The target was small ubiquitin-related modifier (SUMO).

Target sequence: MSGVTSQPPAEEDKKPGDQSGHINLKVKGQDGNEVFFRIKRSTQLKKLMNAYCDRQSVEINSIAFLFDGRRLRGEQTPDELEMEDGDEIDAMLHQTGGSAA

Starting minibinder: SYYFDPDLEVVVNMGAPLEEQIRGLLLFGEFMLREAAKPGVSPDDIEFGIRFMEMLFDHMARKHPGDPRLIAAKRDYDAILARLRAKLAEARQ

Here is the predicted structure of the unmutated complex.
């Protein structure tokens, strides 16, 4: 009954997400726009990255996501990075100014 | 987007029109009330939801001081928070 997404295998532990709960994260773009997410601490950040890029109409490969100055990878989770409620992720475009216009 | 994932939700995009921001906040609050009514709900989830709603509403109010749409929304917002706080107290028992 899962969605139609090609998520990673989700058969590791049945309950770890229940105990860790959810946290709220802010993604701040270089244009100053802020998008607020609620994410389960055990969820891979790729889901957040994809959701952000979809809303900004940019490709995921064109964005570097930074937490405390460190580049994030999609397979990482808030738990692994010890993120806390209210933490901020910076989204930075690799391509300066986008297309020549 | 093509997926609705209980593990990830975009709650508010501050680049959207204020009415959409308010709708997102209130829909999130109603979602939290439904989750808080379930047996075994995590008190931490309720508490983080309450704090998140407070931070979002404050953010909107600072950007749109005195806006009648925010004033109108405050009644529903306050009612949702009061109910969530009651649920938090129950979950901690």
């Amino acid at each position: 009954m899962s969605g139609v997404t090609s998520q990673p295998p989700a058969e590791e532990d049945k309950k770890p997400g229940d105990q860790s709960g959810h946290i709220n994260l802010k993604v701040k773009g270089q244009d100053g726009n802020e998008v607020f997410f609620r994410i389960k601490r055990s969820t891979q950040l790729k889901k957040l990255m994809n959701a952000y890029c979809d809303r900004q109409s940019v490709e995921i490969n064109s964005i570097a996501f930074l937490f405390d100055g460190r580049r994030l990878r999609g397979e990482q989770t808030p738990d692994e990075l010890e993120m806390e409620d209210g933490d901020e992720i910076d989204a930075m475009l690799h391509q300066t100014g986008g297309s020549a216009a | 987007s093509y997926y609705f994932d209980p593990d990830l939700e975009v709650v508010v995009n501050m680049g959207a029109p204020l009415e959409e921001q308010i709708r997102g906040l209130l829909l999130f609050g109603e979602f939290m009330l439904r989750e808080a009514a379930k047996p075994g709900v995590s008190p931490d989830d309720i508490e983080f939801g309450i704090r998140f709603m407070e931070m979002l509403f404050d953010h909107m109010a600072r950007k749109h001081p005195g806006d009648p749409r925010l004033i109108a929304a405050k009644r529903d917002y306050d009612a949702i928070l009061a109910r969530l706080r009651a649920k938090l107290a129950e979950a901690r028992q």

None of these binders was made or assayed, so all the structures and binding effects below are predictions.

## Phe52Pro

Binder Phe52, in helix 2, rested against target Asn24 and Phe36. Predicted binding by the Phe52Pro variant resembled that of the starting design, which remained the baseline. Proline kept only the Asn24 contact, but binder Val11 picked up target Phe36 and Phe37, perhaps compensating.

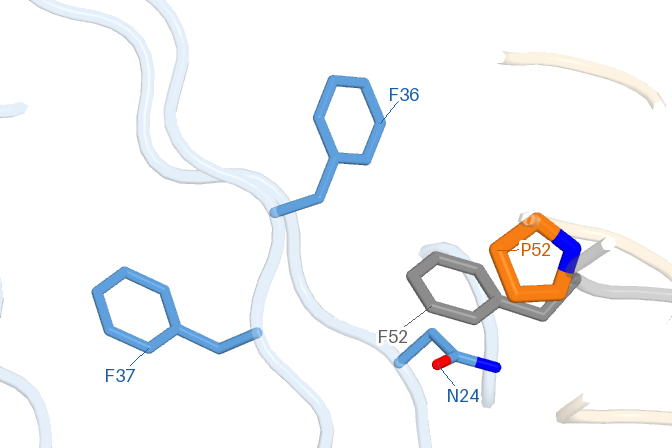
Phe52Pro, with the old side chain in gray, the new one in orange, and target Asn24, Phe36 and Phe37 in blue. These views use one predicted model apiece and draw its polar contacts as dashes; the text goes by what most predictions agree on, which may be fewer bonds.

## Asn13Tyr and Phe28Tyr

Binder Asn13, in strand 2, hydrogen-bonded to target Asn33, while Phe28, in helix 1, leaned on target Arg38. If tested, this double mutant should come out behind the baseline. No reliable bound structure emerged, so neither mutation could be singled out.

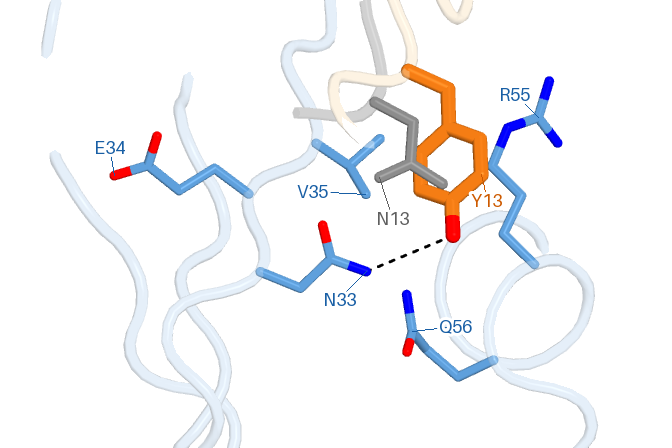
Asn13Tyr near target Asn33, Val35 and Arg55.

## Leu8Glu and Met14Gly

Binder Leu8, in strand 2, sat among target Phe37, Ile39, Lys47 and Leu48. Met14, in the following loop, touched target Glu34 and Phe36. In the model, this variant seemed to bind far more strongly than the baseline, and both mutations were carried forward.

Glu8 only grazed the target, and Gly14 retained the backbone hydrogen bond to target Glu34. The binder shifted so that its Val10 replaced Glu9 as the backbone partner of target Arg38, while Glu9 moved against target Lys47. The new strand pairing may have helped, though the mutations' contributions were not separated.

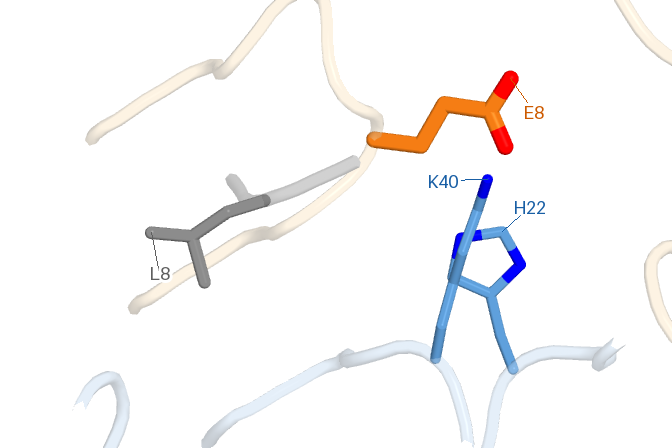
Leu8Glu near target His22 and Lys40, with the old binder overlaid on the new pose.

## Tyr3Lys and Gly49Tyr

Binder Tyr3, in strand 1, had no consistent target contact, and Gly49, in helix 2, just brushed target Arg38. Together, the substitutions sharply reduced predicted affinity. No dependable pose was found, possibly because tyrosine needed more room than the glycine site offered, although Lys3 could also have contributed.

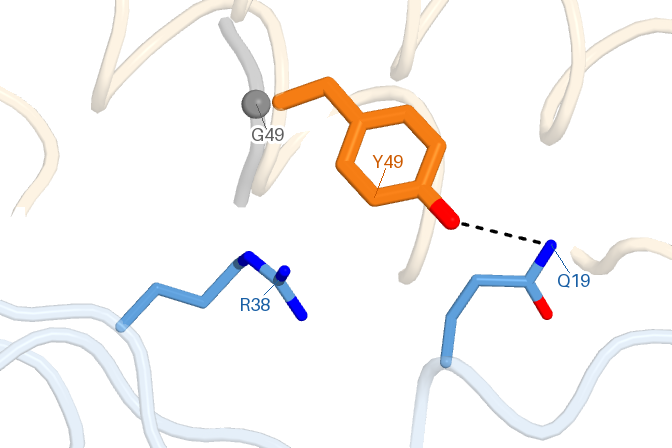
Gly49Tyr beside target Gln19 and Arg38.

## Val12Tyr and Phe52His

Binder Val12 met target Phe36 through both packing and backbone pairing, while binder Phe52 now contacted target Asn24, Phe36, Phe37 and Arg38. This variant would be expected to show much weaker binding than the baseline. Its placement was uncertain, and either crowding by tyrosine or the greater polarity of histidine could have been responsible.

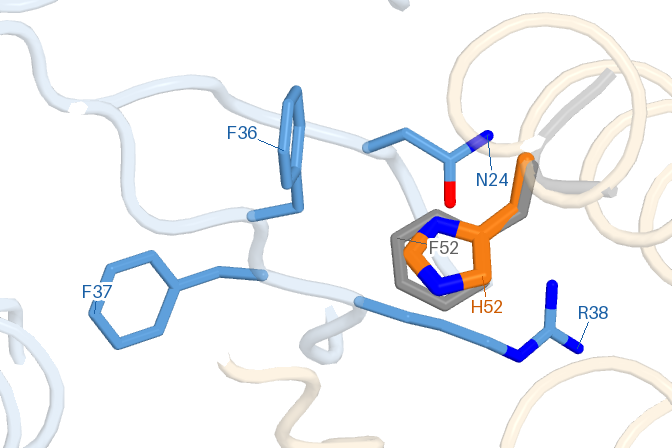
Phe52His overlaid on the earlier pose, with target Asn24, Phe36, Phe37 and Arg38.

## Glu8Val

Binder Glu8 made only glancing contact with target His22 and Arg38. Computed binding by the Glu8Val variant trailed that of the baseline. Valine settled against target Ile39, Lys47 and Leu48, and the strand slipped back to its original pairing. A hydrophobic residue here apparently drew the strand toward that patch, at the cost of binder Val10's backbone bond to target Arg38.

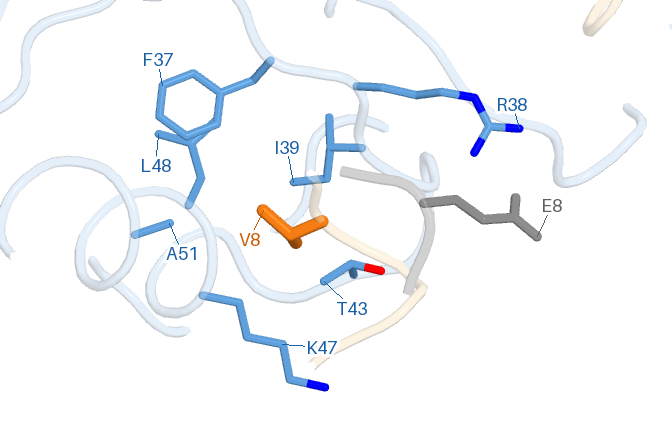
Glu8Val among target Ile39, Lys47 and Leu48, with the old binder overlaid on the new pose.

## Glu8Val and His59Asp

The same change at the lightly engaged Glu8 came with one at binder His59, a helix 2 residue that hydrogen-bonded to target Glu34 and touched Phe36. In an experiment, this pair should fall far behind the baseline.

Val8 again shifted the pose, and Asp59 placed a negative charge near target Glu34. Since the predicted loss exceeded that of Glu8Val alone, repulsion probably added to the cost.

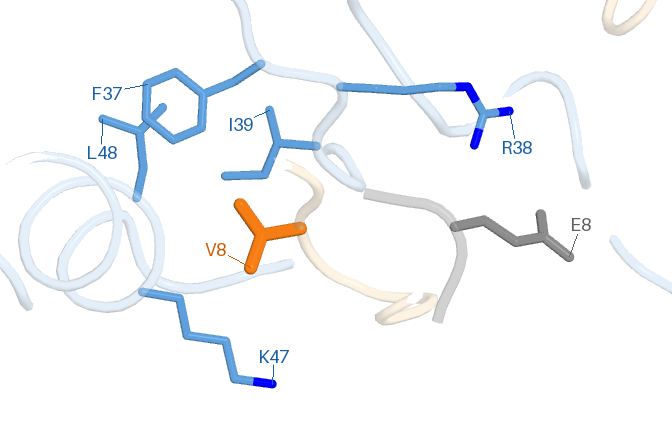
Glu8Val near target Phe37, Ile39 and Lys47, with the old binder superimposed on the new pose.

## Val11Ile and His59Tyr

Binder Val11, in strand 2, lay against target Phe37 and Arg55, and binder His59 bonded to target Glu34. As modelled, the variant appeared to bind less strongly than the baseline. Ile11 kept Phe37 but lost Arg55, while Tyr59 touched target Glu34 and Phe36 without the hydrogen bond. Either loss might have mattered.

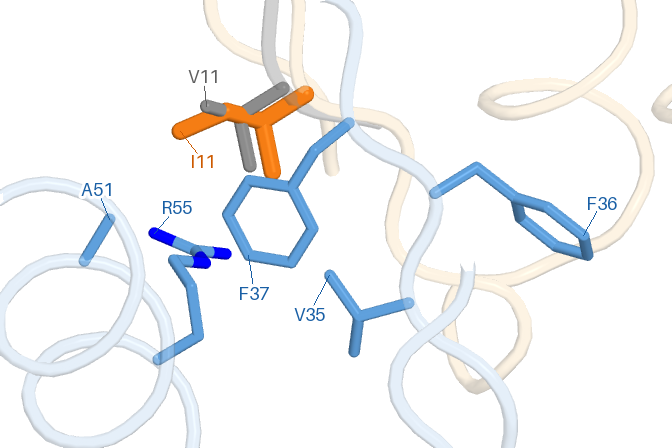
Val11Ile beside target Phe37 and Arg55.

## Phe52Ile

The ring of binder Phe52 spanned target Asn24 and Phe36 through Arg38. The Phe52Ile substitution greatly reduced computed affinity and left no trustworthy pose. A branched side chain presumably could not replace the flat ring in this arrangement. Proline had been tolerated, but that was before the pose shifted and Phe52 gained its broader contacts.

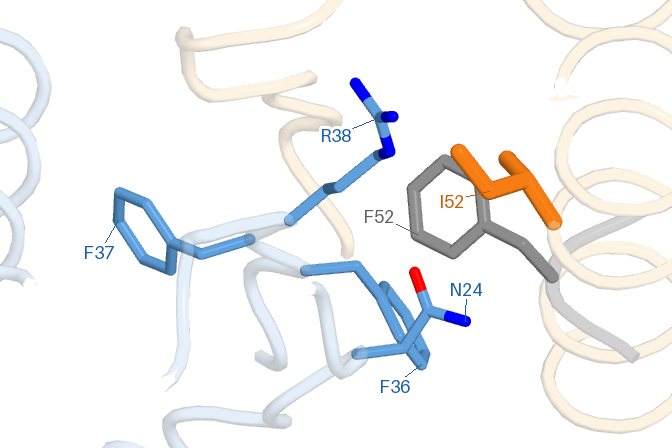
Phe52Ile with target Asn24, Phe36, Phe37 and Arg38.

## Glu8Leu and Phe28Tyr

Binder Glu8 skimmed target His22 and Arg38, and binder Phe28 rested on that arginine. This variant would presumably bind on par with the baseline, according to the prediction, and it was not kept.

Leu8 returned to its original patch, undoing the strand shift, and Tyr28 hydrogen-bonded to target Asn24. The older arrangement could evidently compete, perhaps helped by that bond or by the retained Gly14.

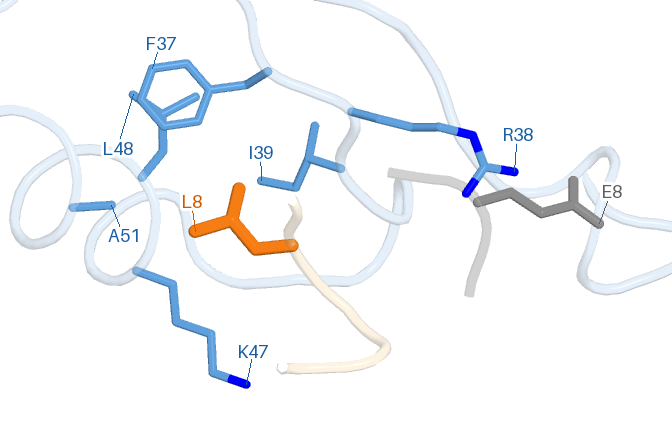
Glu8Leu among target Phe37, Ile39, Lys47 and Leu48, with the old binder overlaid on the new pose.

## Tyr3His and Leu56Ala

Binder Tyr3 made no lasting contact, whereas Leu56, in helix 2, pressed on target Phe36. Modelled binding by this variant fell far short of the baseline's. His3 stayed off the interface and Ala56 still reached Phe36, but the pose moved and binder Asp45 lost its hydrogen bond to target His22. Thinner hydrophobic cover on Phe36 was a plausible cause, though an effect of His3 on the fold could not be excluded.

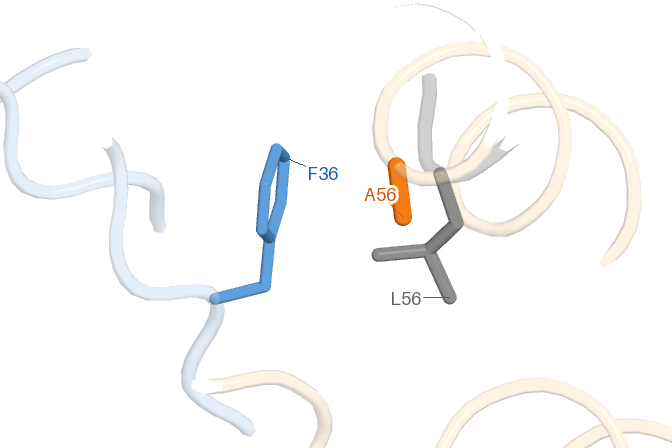
Leu56Ala against target Phe36.

## Glu9Leu

Binder Glu9, in strand 2, lay against target Lys47. If tested, Glu9Leu should come out ahead of the baseline, and it was carried forward.

Leu9 reached target Phe37, Ile39, Lys47 and Leu48, the patch once occupied by binder Leu8, and binder Glu8 gained a backbone hydrogen bond to target Lys40. The likely advantage was covering this largely hydrophobic surface while preserving the shifted strand pairing.

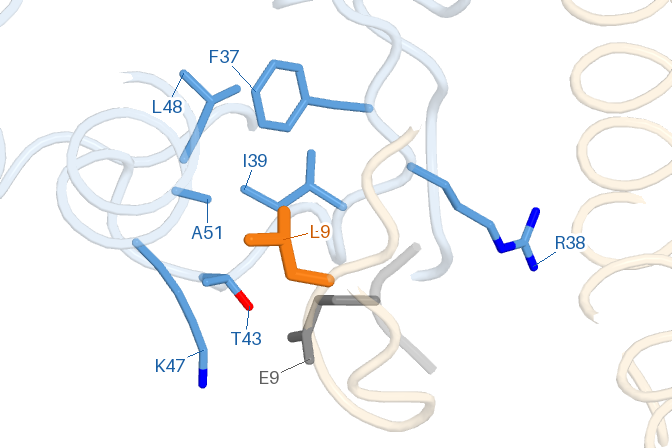
Glu9Leu among target Phe37, Ile39, Lys47 and Leu48.

## Phe48Arg and His59Arg

Binder Phe48, in helix 2, touched target Ile23 and Asp85, while binder His59 engaged target Glu34 and Phe36. The prediction suggested that this variant bound far less strongly than the baseline.

Arg59 formed a salt bridge with target Glu34, but Arg48 landed near target Arg41, and binder Glu8 lost its bond to target Lys40. Repulsion between the neighboring arginines may have outweighed the salt bridge, although neither mutation was tried alone.

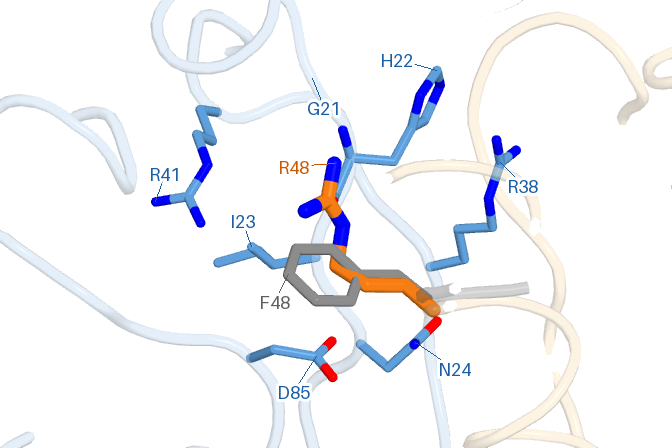
Phe48Arg near target His22, Arg41 and Asp85.

## Asn13Tyr and Phe48Thr

Binder Asn13 still bonded to target Asn33, and binder Phe48 still lay on target Ile23 and Asp85. These substitutions enhanced predicted affinity, and both joined the baseline.

Tyr13 lay across target Val35, Ala51 and Arg55 and hydrogen-bonded to the Ala51 backbone. Thr48 bonded to target Arg38 and the His22 backbone, and binder Asp45 gained a salt bridge with target Arg38. Either site could have supplied the gain. Asn13Tyr had fared poorly earlier, but with a different partner mutation and before the strand shifted, so context probably mattered.

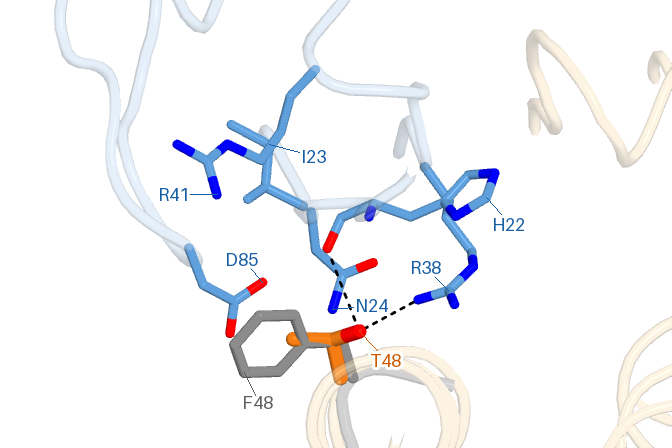
Phe48Thr with target His22, Asn24, Arg38 and Asp85.

## Tyr13Trp

Binder Tyr13 contacted target Val35, Ala51 and Arg55. The Tyr13Trp variant was expected to show binding on par with the baseline, so tyrosine stayed. Tryptophan held on to Val35 and Arg55 but lost Ala51, and binder Asp45's salt bridge disappeared. Ring packing may have counted for more than those polar contacts.

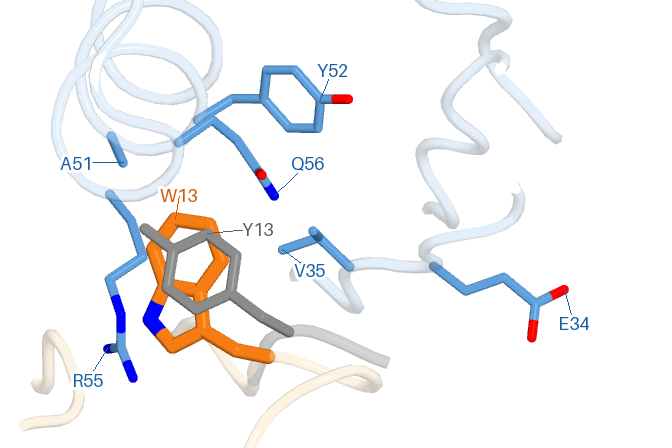
Tyr13Trp beside target Val35, Ala51 and Arg55.

## Glu8Tyr and Tyr13Phe

Binder Glu8 paired with the backbone of target Lys40 and touched Lys47, while binder Tyr13 reached target Val35, Ala51 and Arg55. Predicted binding by this variant lagged behind the baseline's.

Tyr8 occupied target Phe37, Ile39, Lys47 and Ala51, binder Leu9 moved to target Arg38, and Phe13 ended up on target Phe36. Position 8 had apparently pulled the strand back again, though losing the hydroxyl at position 13 might also have hurt.

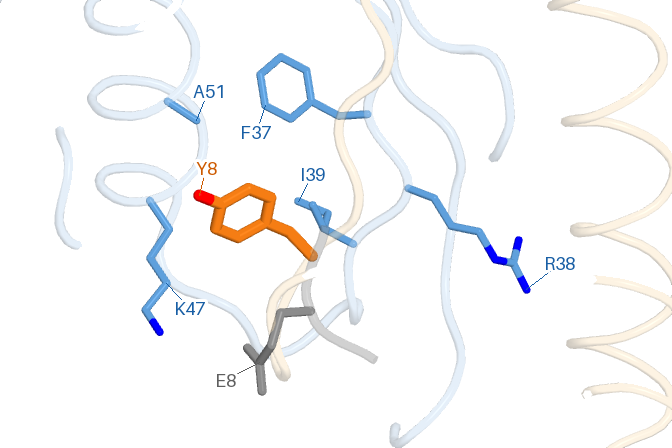
Glu8Tyr near target Phe37, Ile39, Lys47 and Ala51, with the old binder overlaid on the new pose.

## Phe52Asp

Binder Phe52 still covered target Asn24, Phe36, Phe37 and Arg38. Put to the test, Phe52Asp should finish far behind the baseline. No convincing complex emerged, probably because a small, charged side chain gave up the ring's packing and was costly to bury.

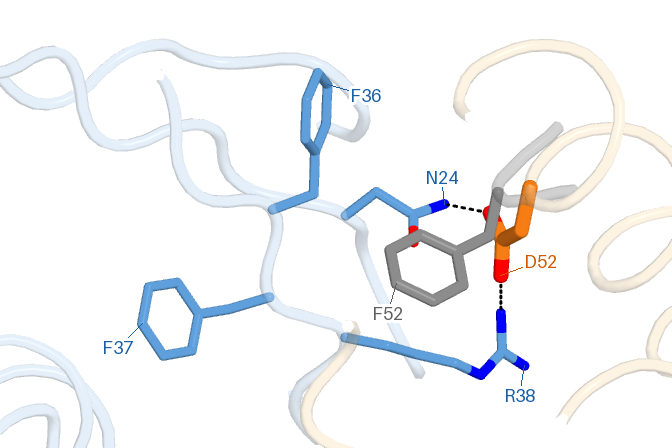
Phe52Asp with target Asn24, Phe36, Phe37 and Arg38.

## What the predictions favored

The best design carried Leu8Glu, Glu9Leu, Asn13Tyr, Met14Gly and Phe48Thr. Its interface was confidently modelled, and it was predicted to bind far better than the start.

Final sequence: SYYFDPDELVVVYGGAPLEEQIRGLLLFGEFMLREAAKPGVSPDDIETGIRFMEMLFDHMARKHPGDPRLIAAKRDYDAILARLRAKLAEARQ

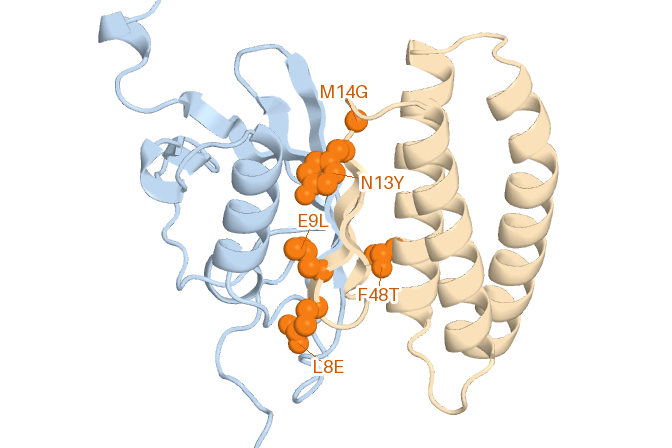
The final complex, with the target in pale blue, the binder in pale orange and the mutated side chains as orange spheres.

The predictions favored a binder strand whose positions 8, 10, 12 and 14 paired backbone to backbone with target Lys40, Arg38, Phe36 and Glu34. The preferred combination was glutamate at 8, leucine at 9 for the target's Phe37 and Ile39 patch, tyrosine or tryptophan at 13 for target Val35 and Arg55, and glycine at 14.

On binder helix 2, they favored Phe52 and Leu56 against target Phe36, a small hydrogen-bonding threonine at 48, and histidine at 59, although only position 52 was varied alone.

The changes to avoid were replacing Phe52 in this pose and putting a hydrophobic residue at 8, which repeatedly shifted the strand without a predicted gain. Paired mutations also argued against extra bulk at binder positions 12 and 49, negative charge near target Glu34, and positive charge near target Arg41.